# Mutating a nanobody against a DUF6794 domain-containing protein

The target is a bacterial DUF6794 domain-containing protein: MVDWNYPRTVDQAVERLISDLSLKDRVYVANLAREDLYLIHISLRSHIGQELGLWSGNKDLIESCRVMSGSPELRADQCPAVILEALWKKLRETHTLREVENKGFRQCGQ

The starting nanobody, numbered sequentially along its chain: QVQLQESGGGLVQAGGSLRLSCAASGSTISDRFAGWYRQAPGKQREFVAISLLTLRLYAGSVKGRFTISRDNAKNTVYLQMNSLEPEDTAVYYCNVVIGRTLYWGQGTQVTVSA

Here is the predicted structure of the unmutated complex.
């Protein structure tokens, strides 16, 4: 596998991380309260930094984190928190039961 | 009151194997986060392996050679290290999440000679 094919955006990084998670893992993360997010930050920060190229000069991903956070001087070592918050928010949208807003269409079930 | 005790380190020849153990006392470990990290002299601590429920993630440098596992009945996390190389020489640390708290072990030295 060619390791130089790092994700270049936060959305791509989140998709990569989700693809590595089982349903049980996704549900666990989705059910974390915001005050408990530090648990995944301290557990996954090193993996994200090392394996998504943040420590190795993945400038595109770092820039995507800066745009998403609104922090143009965000350092590489701060990017995992941005990515993990985005992961958490995404999983809460996709792995919790949601009431369908009635706009005249049905939501596809999972 | 929770304590982690690492063991299984030592001196081994290149190509050899070791199994590190990280036994918890004072509370029961769960299927939540557990991990192994290492720090070589003069380097920053780096990620080696983590476990989250069914997920197993590895640093690229150890993938295929190292395996993280758990035995919840023994309240222990393991790191099986095969095909060891001199570059694997480091102090290895485990951590686990119990409840809402992250706990770290004291470290165990692994030395791989050429």
């Amino acid at each position: 596998m060619v390791d130089w094919n790092y994700p270049r955006t936060v959305d791509q990084a989140v998709e990569r991380l989700i693809s590595d998670l089982s349903l049980k893992d996704r549900v666990y993360v989705a059910n974390l309260a915001r005050e408990d997010l530090y648990l995944i930050h301290i557990s996954l920060r090193s993996h994200i930094g090392q394996e998504l190229g943040l420590w190795s000069g993945n400038k595109d991903l770092i820039e995507s984190c800066r745009v998403m956070s609104g922090s143009p001087e965000l350092r590489a070592d701060q990017c995992p928190a941005v990515i993990l918050e985005a992961l958490w928010k995404k999983l809460r949208e996709t792995h919790t039961l949601r009431e369908v807003e009635n706009k005249g269409f049905r939501q596809c079930g999972q | 009151q929770v304590q982690l005790q690492e063991s299984g380190g030592g001196l081994v020849q290149a190509g050899g194997s070791l199994r590190l153990s990280c036994a918890a006392s004072g509370s029961t470990i769960s299927d939540r986060f557990a991990g192994w990290y290492r720090q070589a002299p003069g380097k920053q601590r780096e990620f080696v392996a983590i476990s989250l429920l069914t997920l197993r993630l590895y640093a690229g440098s150890v993938k295929g050679r190292f395996t993280i596992s758990r035995d919840n009945a023994k309240n222990t996390v393991y790191l099986q290290m095969n095909s060891l190389e001199p570059e694997d020489t480091a102090v290895y640390y485990c951590n686990v999440v119990i409840g809402r708290t992250l706990y770290w072990g004291q470290g165990t030295q692994v030395t791989v000679s050429a």

Every structure and outcome here was computed, and no affinity was measured.

## Leu53Met and Arg100Lys

In the starting binder, our first baseline, CDR2's Leu53 lay against target Lys24, Asp25 and Tyr28, while CDR3's Arg100 formed a salt bridge with target Asp36. Together, Leu53Met and Arg100Lys had no expected effect on affinity. Met53 kept only the Tyr28 contact, and Lys100 settled against target Tyr38. Both preserved the old residue's character, greasy or positive, which may have softened the change.

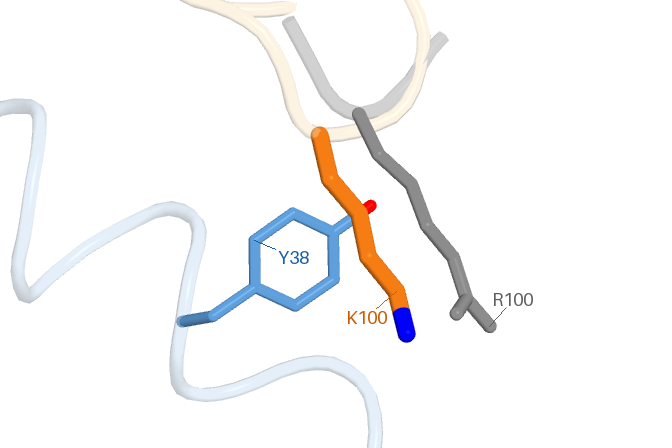
Arg100Lys beside target Tyr38, with the old side chain gray, the new one orange and target residues blue. Dashes in these pictures mark polar contacts in a single prediction; only those that persist from model to model count as bonds in the text.

## Leu52Phe and Leu55Phe

In CDR2, Leu52 touched target Asp25 and Tyr28. Leu55 met target Asp20 and Leu21, and made a backbone hydrogen bond to Asp25. The double phenylalanine variant was predicted to engage the target as strongly as the baseline did. Phe52 reached target Val29 and Ile40, while Phe55 kept its packing but lost the hydrogen bond. Gains and losses may have cancelled.

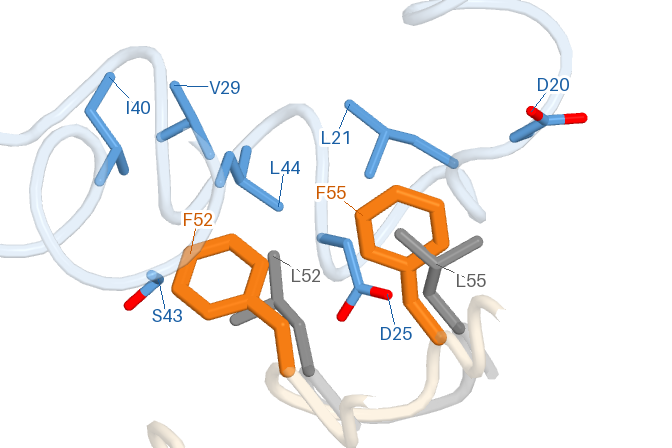
Leu52Phe and Leu55Phe near target Asp20, Leu21, Val29 and Ile40.

## Leu52Ile

This mutation swapped the leucine resting on target Asp25 and Tyr28 for its isomer. Weaker binding was computed for Leu52Ile, and the complex could not be modeled reliably. Isoleucine branches right beside the backbone, which may suit this loop poorly.

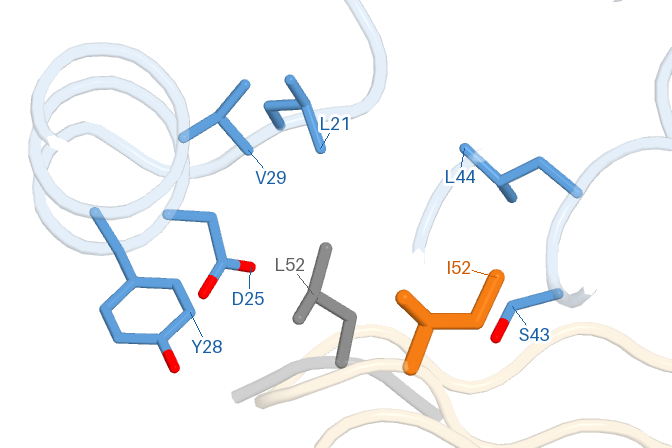
Leu52Ile near target Asp25, Tyr28 and Val29.

## Leu57Phe and Arg100Ser

CDR2's Leu57 leaned on target His47, and Arg100 paired with target Asp36. The model suggested that Leu57Phe with Arg100Ser loosened binding. The binder's placement was uncertain, so a crowded ring at 57 could not be told apart from lost reach at 100 as the cause.

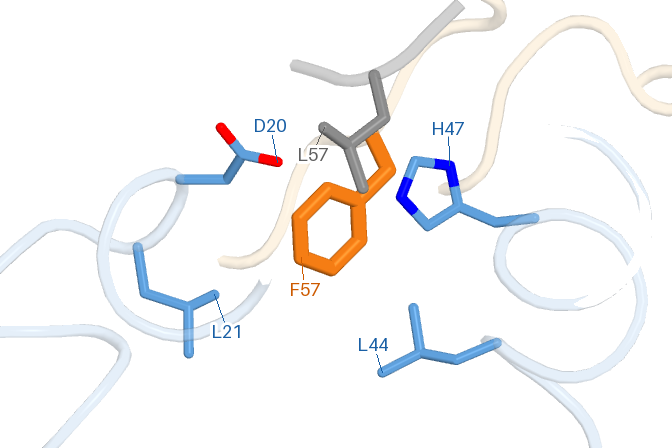
Leu57Phe near target Leu44 and His47.

## Thr54Ile

Thr54, in CDR2, only grazed target Ser22 and Asp25. Thr54Ile likely made the nanobody a looser binder than the baseline. No dependable pose emerged, but a small hydroxyl-bearing side chain may fit this polar edge better than a larger one.

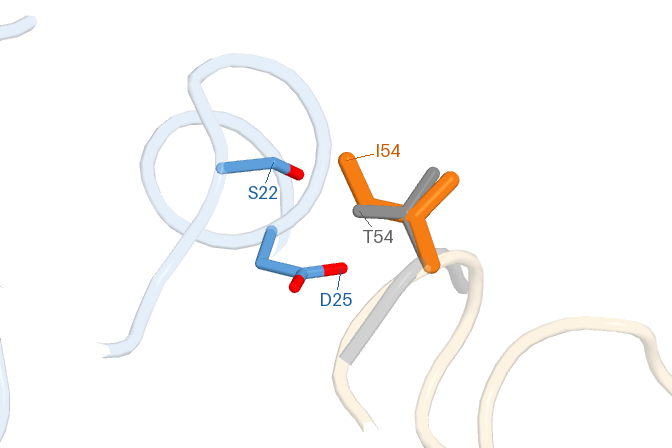
Thr54Ile beside target Ser22 and Asp25.

## Arg100Lys

Here the arginine bridging to target Asp36 became lysine, with no accompanying mutation. According to the prediction, this variant bound no differently from the baseline. Lys100 again rested on target Tyr38, suggesting that the salt bridge was dispensable.

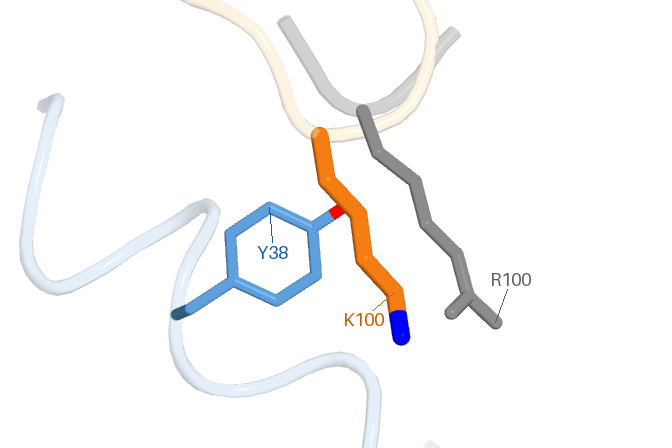
Arg100Lys next to target Tyr38.

## Tyr58Arg

Tyr58, at the end of CDR2, had no consistent contact with the target. The expected effect of Tyr58Arg on affinity was detrimental. The pose was unreliable and contacts offered no explanation, though the ring might support the binder's own structure.

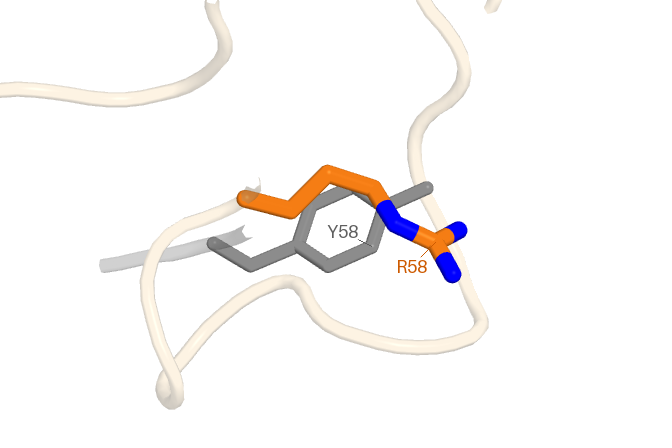
Tyr58Arg, with no target residue near enough to draw.

## Ile50Ala

CDR2's Ile50 sat against target Leu44. In the model, the Ile50Ala variant engaged the target as strongly as the baseline did. Alanine no longer reached the target consistently, so this hydrophobic contact apparently contributed little.

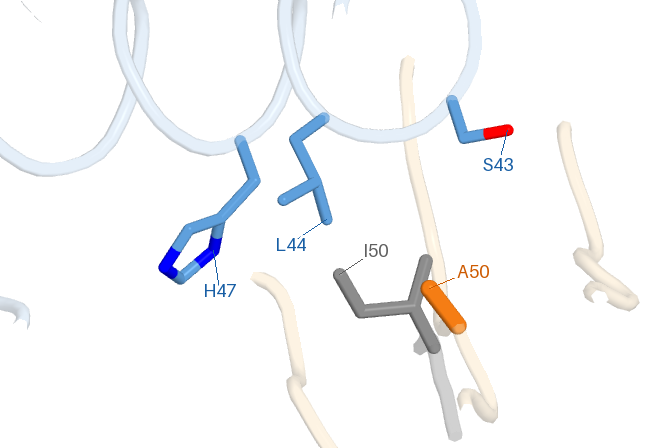
Ile50Ala facing target Ser43, Leu44 and His47.

## Leu57Met

The leucine against target His47 became methionine. Binding was computed to be unaltered by Leu57Met. Met57 still touched His47, probably because a flexible nonpolar chain of similar size could fill the same space.

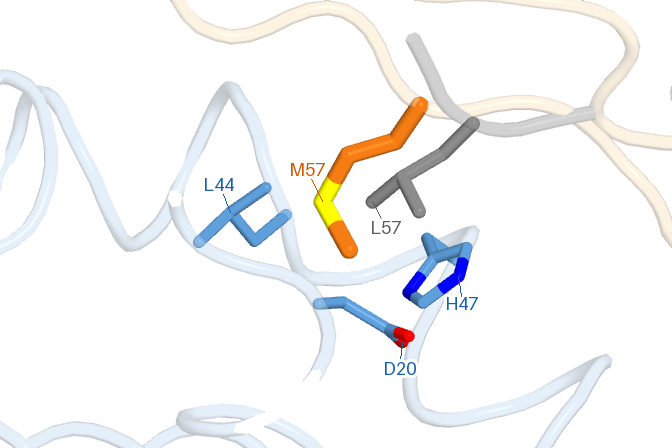
Leu57Met near target Asp20, Leu44 and His47.

## Leu52Asn and Leu55Asp

Leu52 covered target Asp25 and Tyr28, and Leu55 lay by target Asp20, Leu21 and Asp25. Modeling suggested that Leu52Asn with Leu55Asp loosened binding, and it gave no trustworthy pose. Asp55 would put a negative charge near the target's aspartates, a plausible penalty, but this pair could not isolate it.

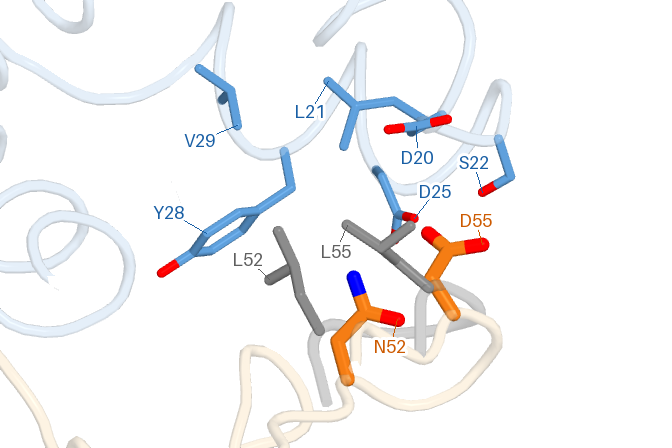
Leu52Asn and Leu55Asp near target Asp20, Leu21, Asp25 and Tyr28.

## Leu55His

This time only Leu55 changed, at its spot against target Asp20 and Leu21. Leu55His likely made for a looser binder, and the docking was uncertain. Since phenylalanine had been tolerated in an earlier pair, histidine's polarity seemed a likelier problem than its ring.

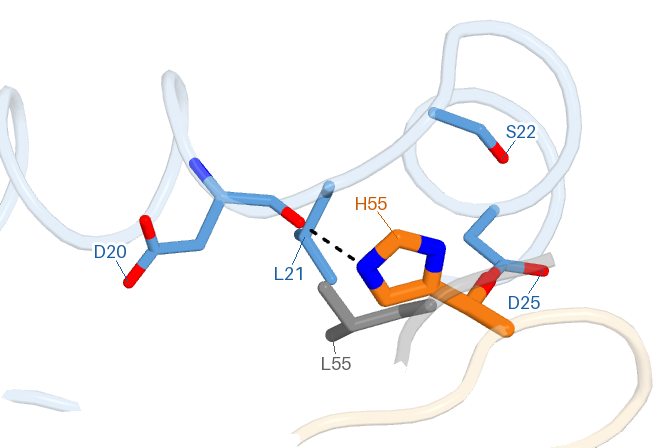
Leu55His near target Asp20, Leu21 and Asp25.

## Leu102Glu

CDR3's Leu102 rested on target Ile42. According to the prediction, the Leu102Glu variant bound better than the baseline. Glu102 kept the Ile42 contact and added a salt bridge to target Arg45. Its carbon stem could still pack while its tip met an opposite charge, which probably explained the gain.

Elsewhere, binder Tyr37 gained packing on target Ser46 and binder Leu57 on target Asp20, while binder Arg100 lost its bridge to Asp36. This design became the baseline.

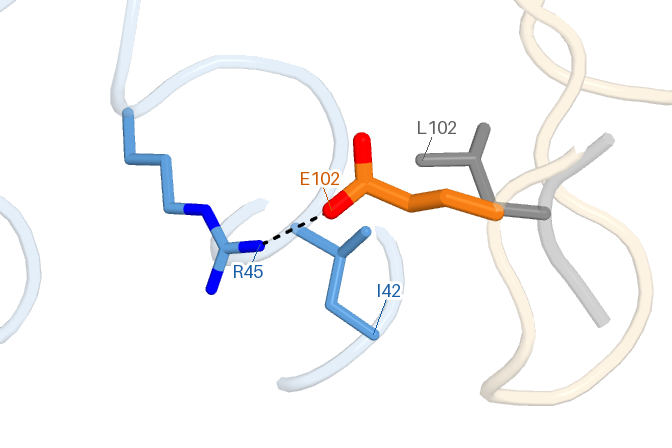
Leu102Glu with target Ile42 and Arg45.

## Leu55Trp and Arg100Met

In the new baseline, Leu55 touched target Leu21, Asp25 and Leu44, with a backbone hydrogen bond to Asp25, and Arg100 lay on target Tyr38. No effect on affinity was expected from Leu55Trp with Arg100Met. Both replacements preserved those contacts, and binder Phe33 picked up target Leu44. Position 55 evidently had room for a large hydrophobe, and position 100 did not seem to need a charge.

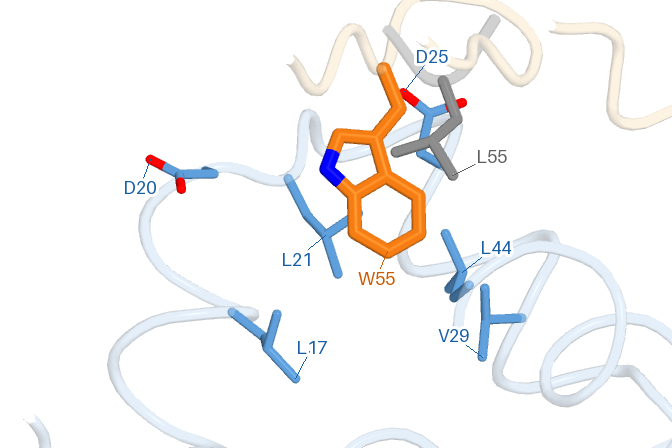
Leu55Trp among target Leu21, Asp25 and Leu44.

## Arg32Lys

CDR1's Arg32 had touched target Tyr28 at the start, but by now had no regular partner. The Arg32Lys variant was predicted to engage the target far more strongly than the baseline did. Lys32 made no lasting contact either. Binder Phe33 gained a contact with target Leu44, and binder Ile50 lost its own.

The contacts did not explain so large a gain, especially as Phe33 had reached Leu44 in the previous design without benefit. Arg32Lys joined Leu102Glu in the baseline.

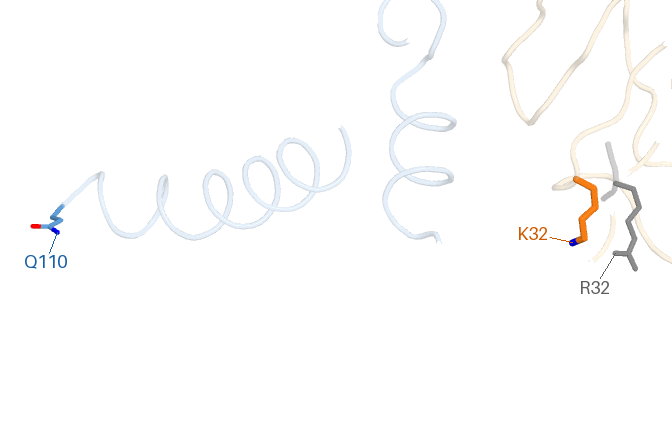
Arg32Lys with target Gln110.

## Phe33Glu

CDR1's Phe33 nestled against target Ile40, Ser43 and Leu44. Much weaker binding was computed for Phe33Glu. Glutamate kept only the Ser43 contact. The likely cost was stripping a ring from a hydrophobic patch and leaving a charge there without a partner.

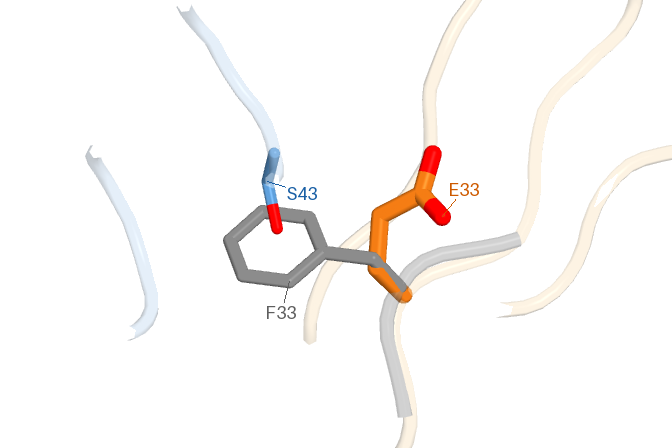
Phe33Glu beside target Ser43.

## Tyr58Asn

Binder Tyr58 now brushed target His47 and Glu51. The modeled complex suggested that Tyr58Asn loosened binding. Asn58 only skimmed Glu51. Such faint contacts explained little, but both replacements tried here fit the idea that tyrosine helps shape the binder.

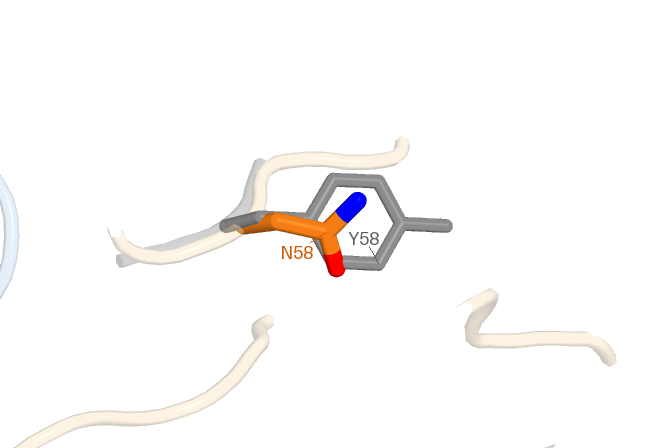
Tyr58Asn, with no target residue in drawing range.

## Leu52Asn and Leu53Asn

Both leucines lay on target Tyr28, and Leu53 also touched target Lys24 and made a backbone hydrogen bond to Asp25. Together, Leu52Asn and Leu53Asn likely made a tighter binder. Asn52 hydrogen-bonded to Tyr28, while Asn53 hardly reached Lys24.

The neighbors rearranged too. Binder Thr54 and Leu55 moved onto Tyr28, giving up a hydrogen bond to Asp25 and a contact with target Leu21, respectively. Binder Phe33 traded target Leu44 for Leu39. Tyr28 offers both a ring and a hydroxyl, so this mix of packing and hydrogen bonding may have suited it.

Neither mutation could take sole credit, and Asn52 had fared worse alongside Asp55 in an earlier background. Both were carried into the baseline.

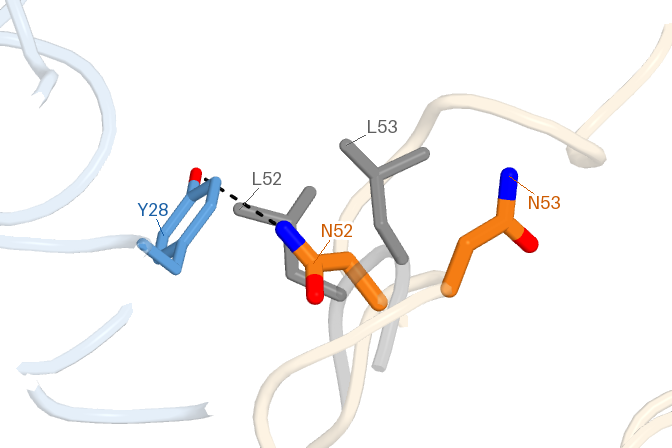
Leu52Asn and Leu53Asn by target Tyr28.

## Thr54Lys

Binder Thr54 now pressed against target Lys24 and Tyr28. According to the prediction, the Thr54Lys variant bound far worse than the baseline. Lys54 retained only Tyr28. Repulsion from Lys24 may have contributed, and the earlier isoleucine result suggested that this position also disfavors extra bulk.

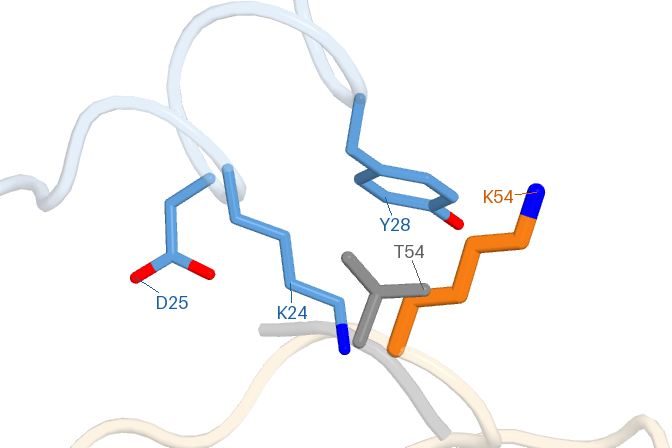
Thr54Lys near target Lys24, Asp25 and Tyr28.

## The final design

The best design combined Arg32Lys, Leu52Asn, Leu53Asn and Leu102Glu. It had a confidently modeled interface and was predicted to bind far better than the start.

Its sequence: QVQLQESGGGLVQAGGSLRLSCAASGSTISDKFAGWYRQAPGKQREFVAISNNTLRLYAGSVKGRFTISRDNAKNTVYLQMNSLEPEDTAVYYCNVVIGRTEYWGQGTQVTVSA

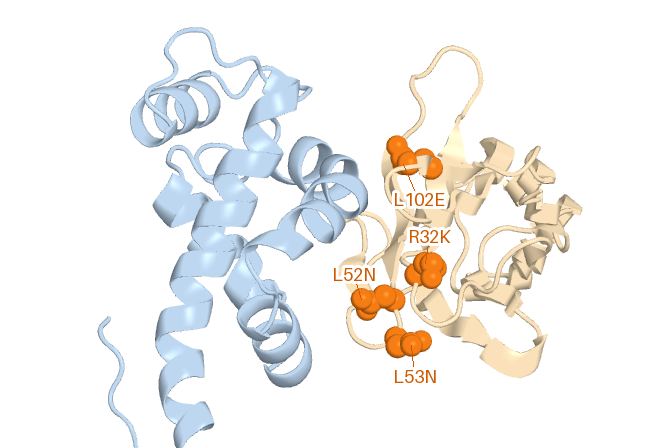
The final complex, with the target pale blue, the binder pale orange and the mutated side chains as orange spheres.

## What this target wants from a binder

The predictions favor hydrophobic cover over the target's helices, with matched polar groups around it. Binder Phe33 was central, finally touching target Tyr28, Leu39, Ile40 and Ser43, and a negative charge in its place was strongly disfavored. At binder position 102 they favor glutamate, which can lie on target Ile42 while pairing with Arg45.

In the binder's CDR2, they favor asparagines at 52 and 53 as a pair, a compact threonine at 54, and hydrophobic residues at 55 and 57. Leucine served at both of those last positions, with larger rings tolerated at 55 and methionine at 57. Lysine at 32 and tyrosine at 58 were also preferred, for reasons the contacts left open.

The binder's framework contributed untested contacts: Tyr37 and Phe47 around target Ser46, His47 and Gln50, the Gly60 backbone with target Glu51, and Lys63 with target Asp20. Binder positions 50 and 100 looked more forgiving, accepting alanine at the former and lysine or methionine at the latter.

The predictions argue against isoleucine at 52, isoleucine or lysine at 54, histidine and probably aspartate at 55, arginine or asparagine at 58, and phenylalanine at 57 combined with serine at 100.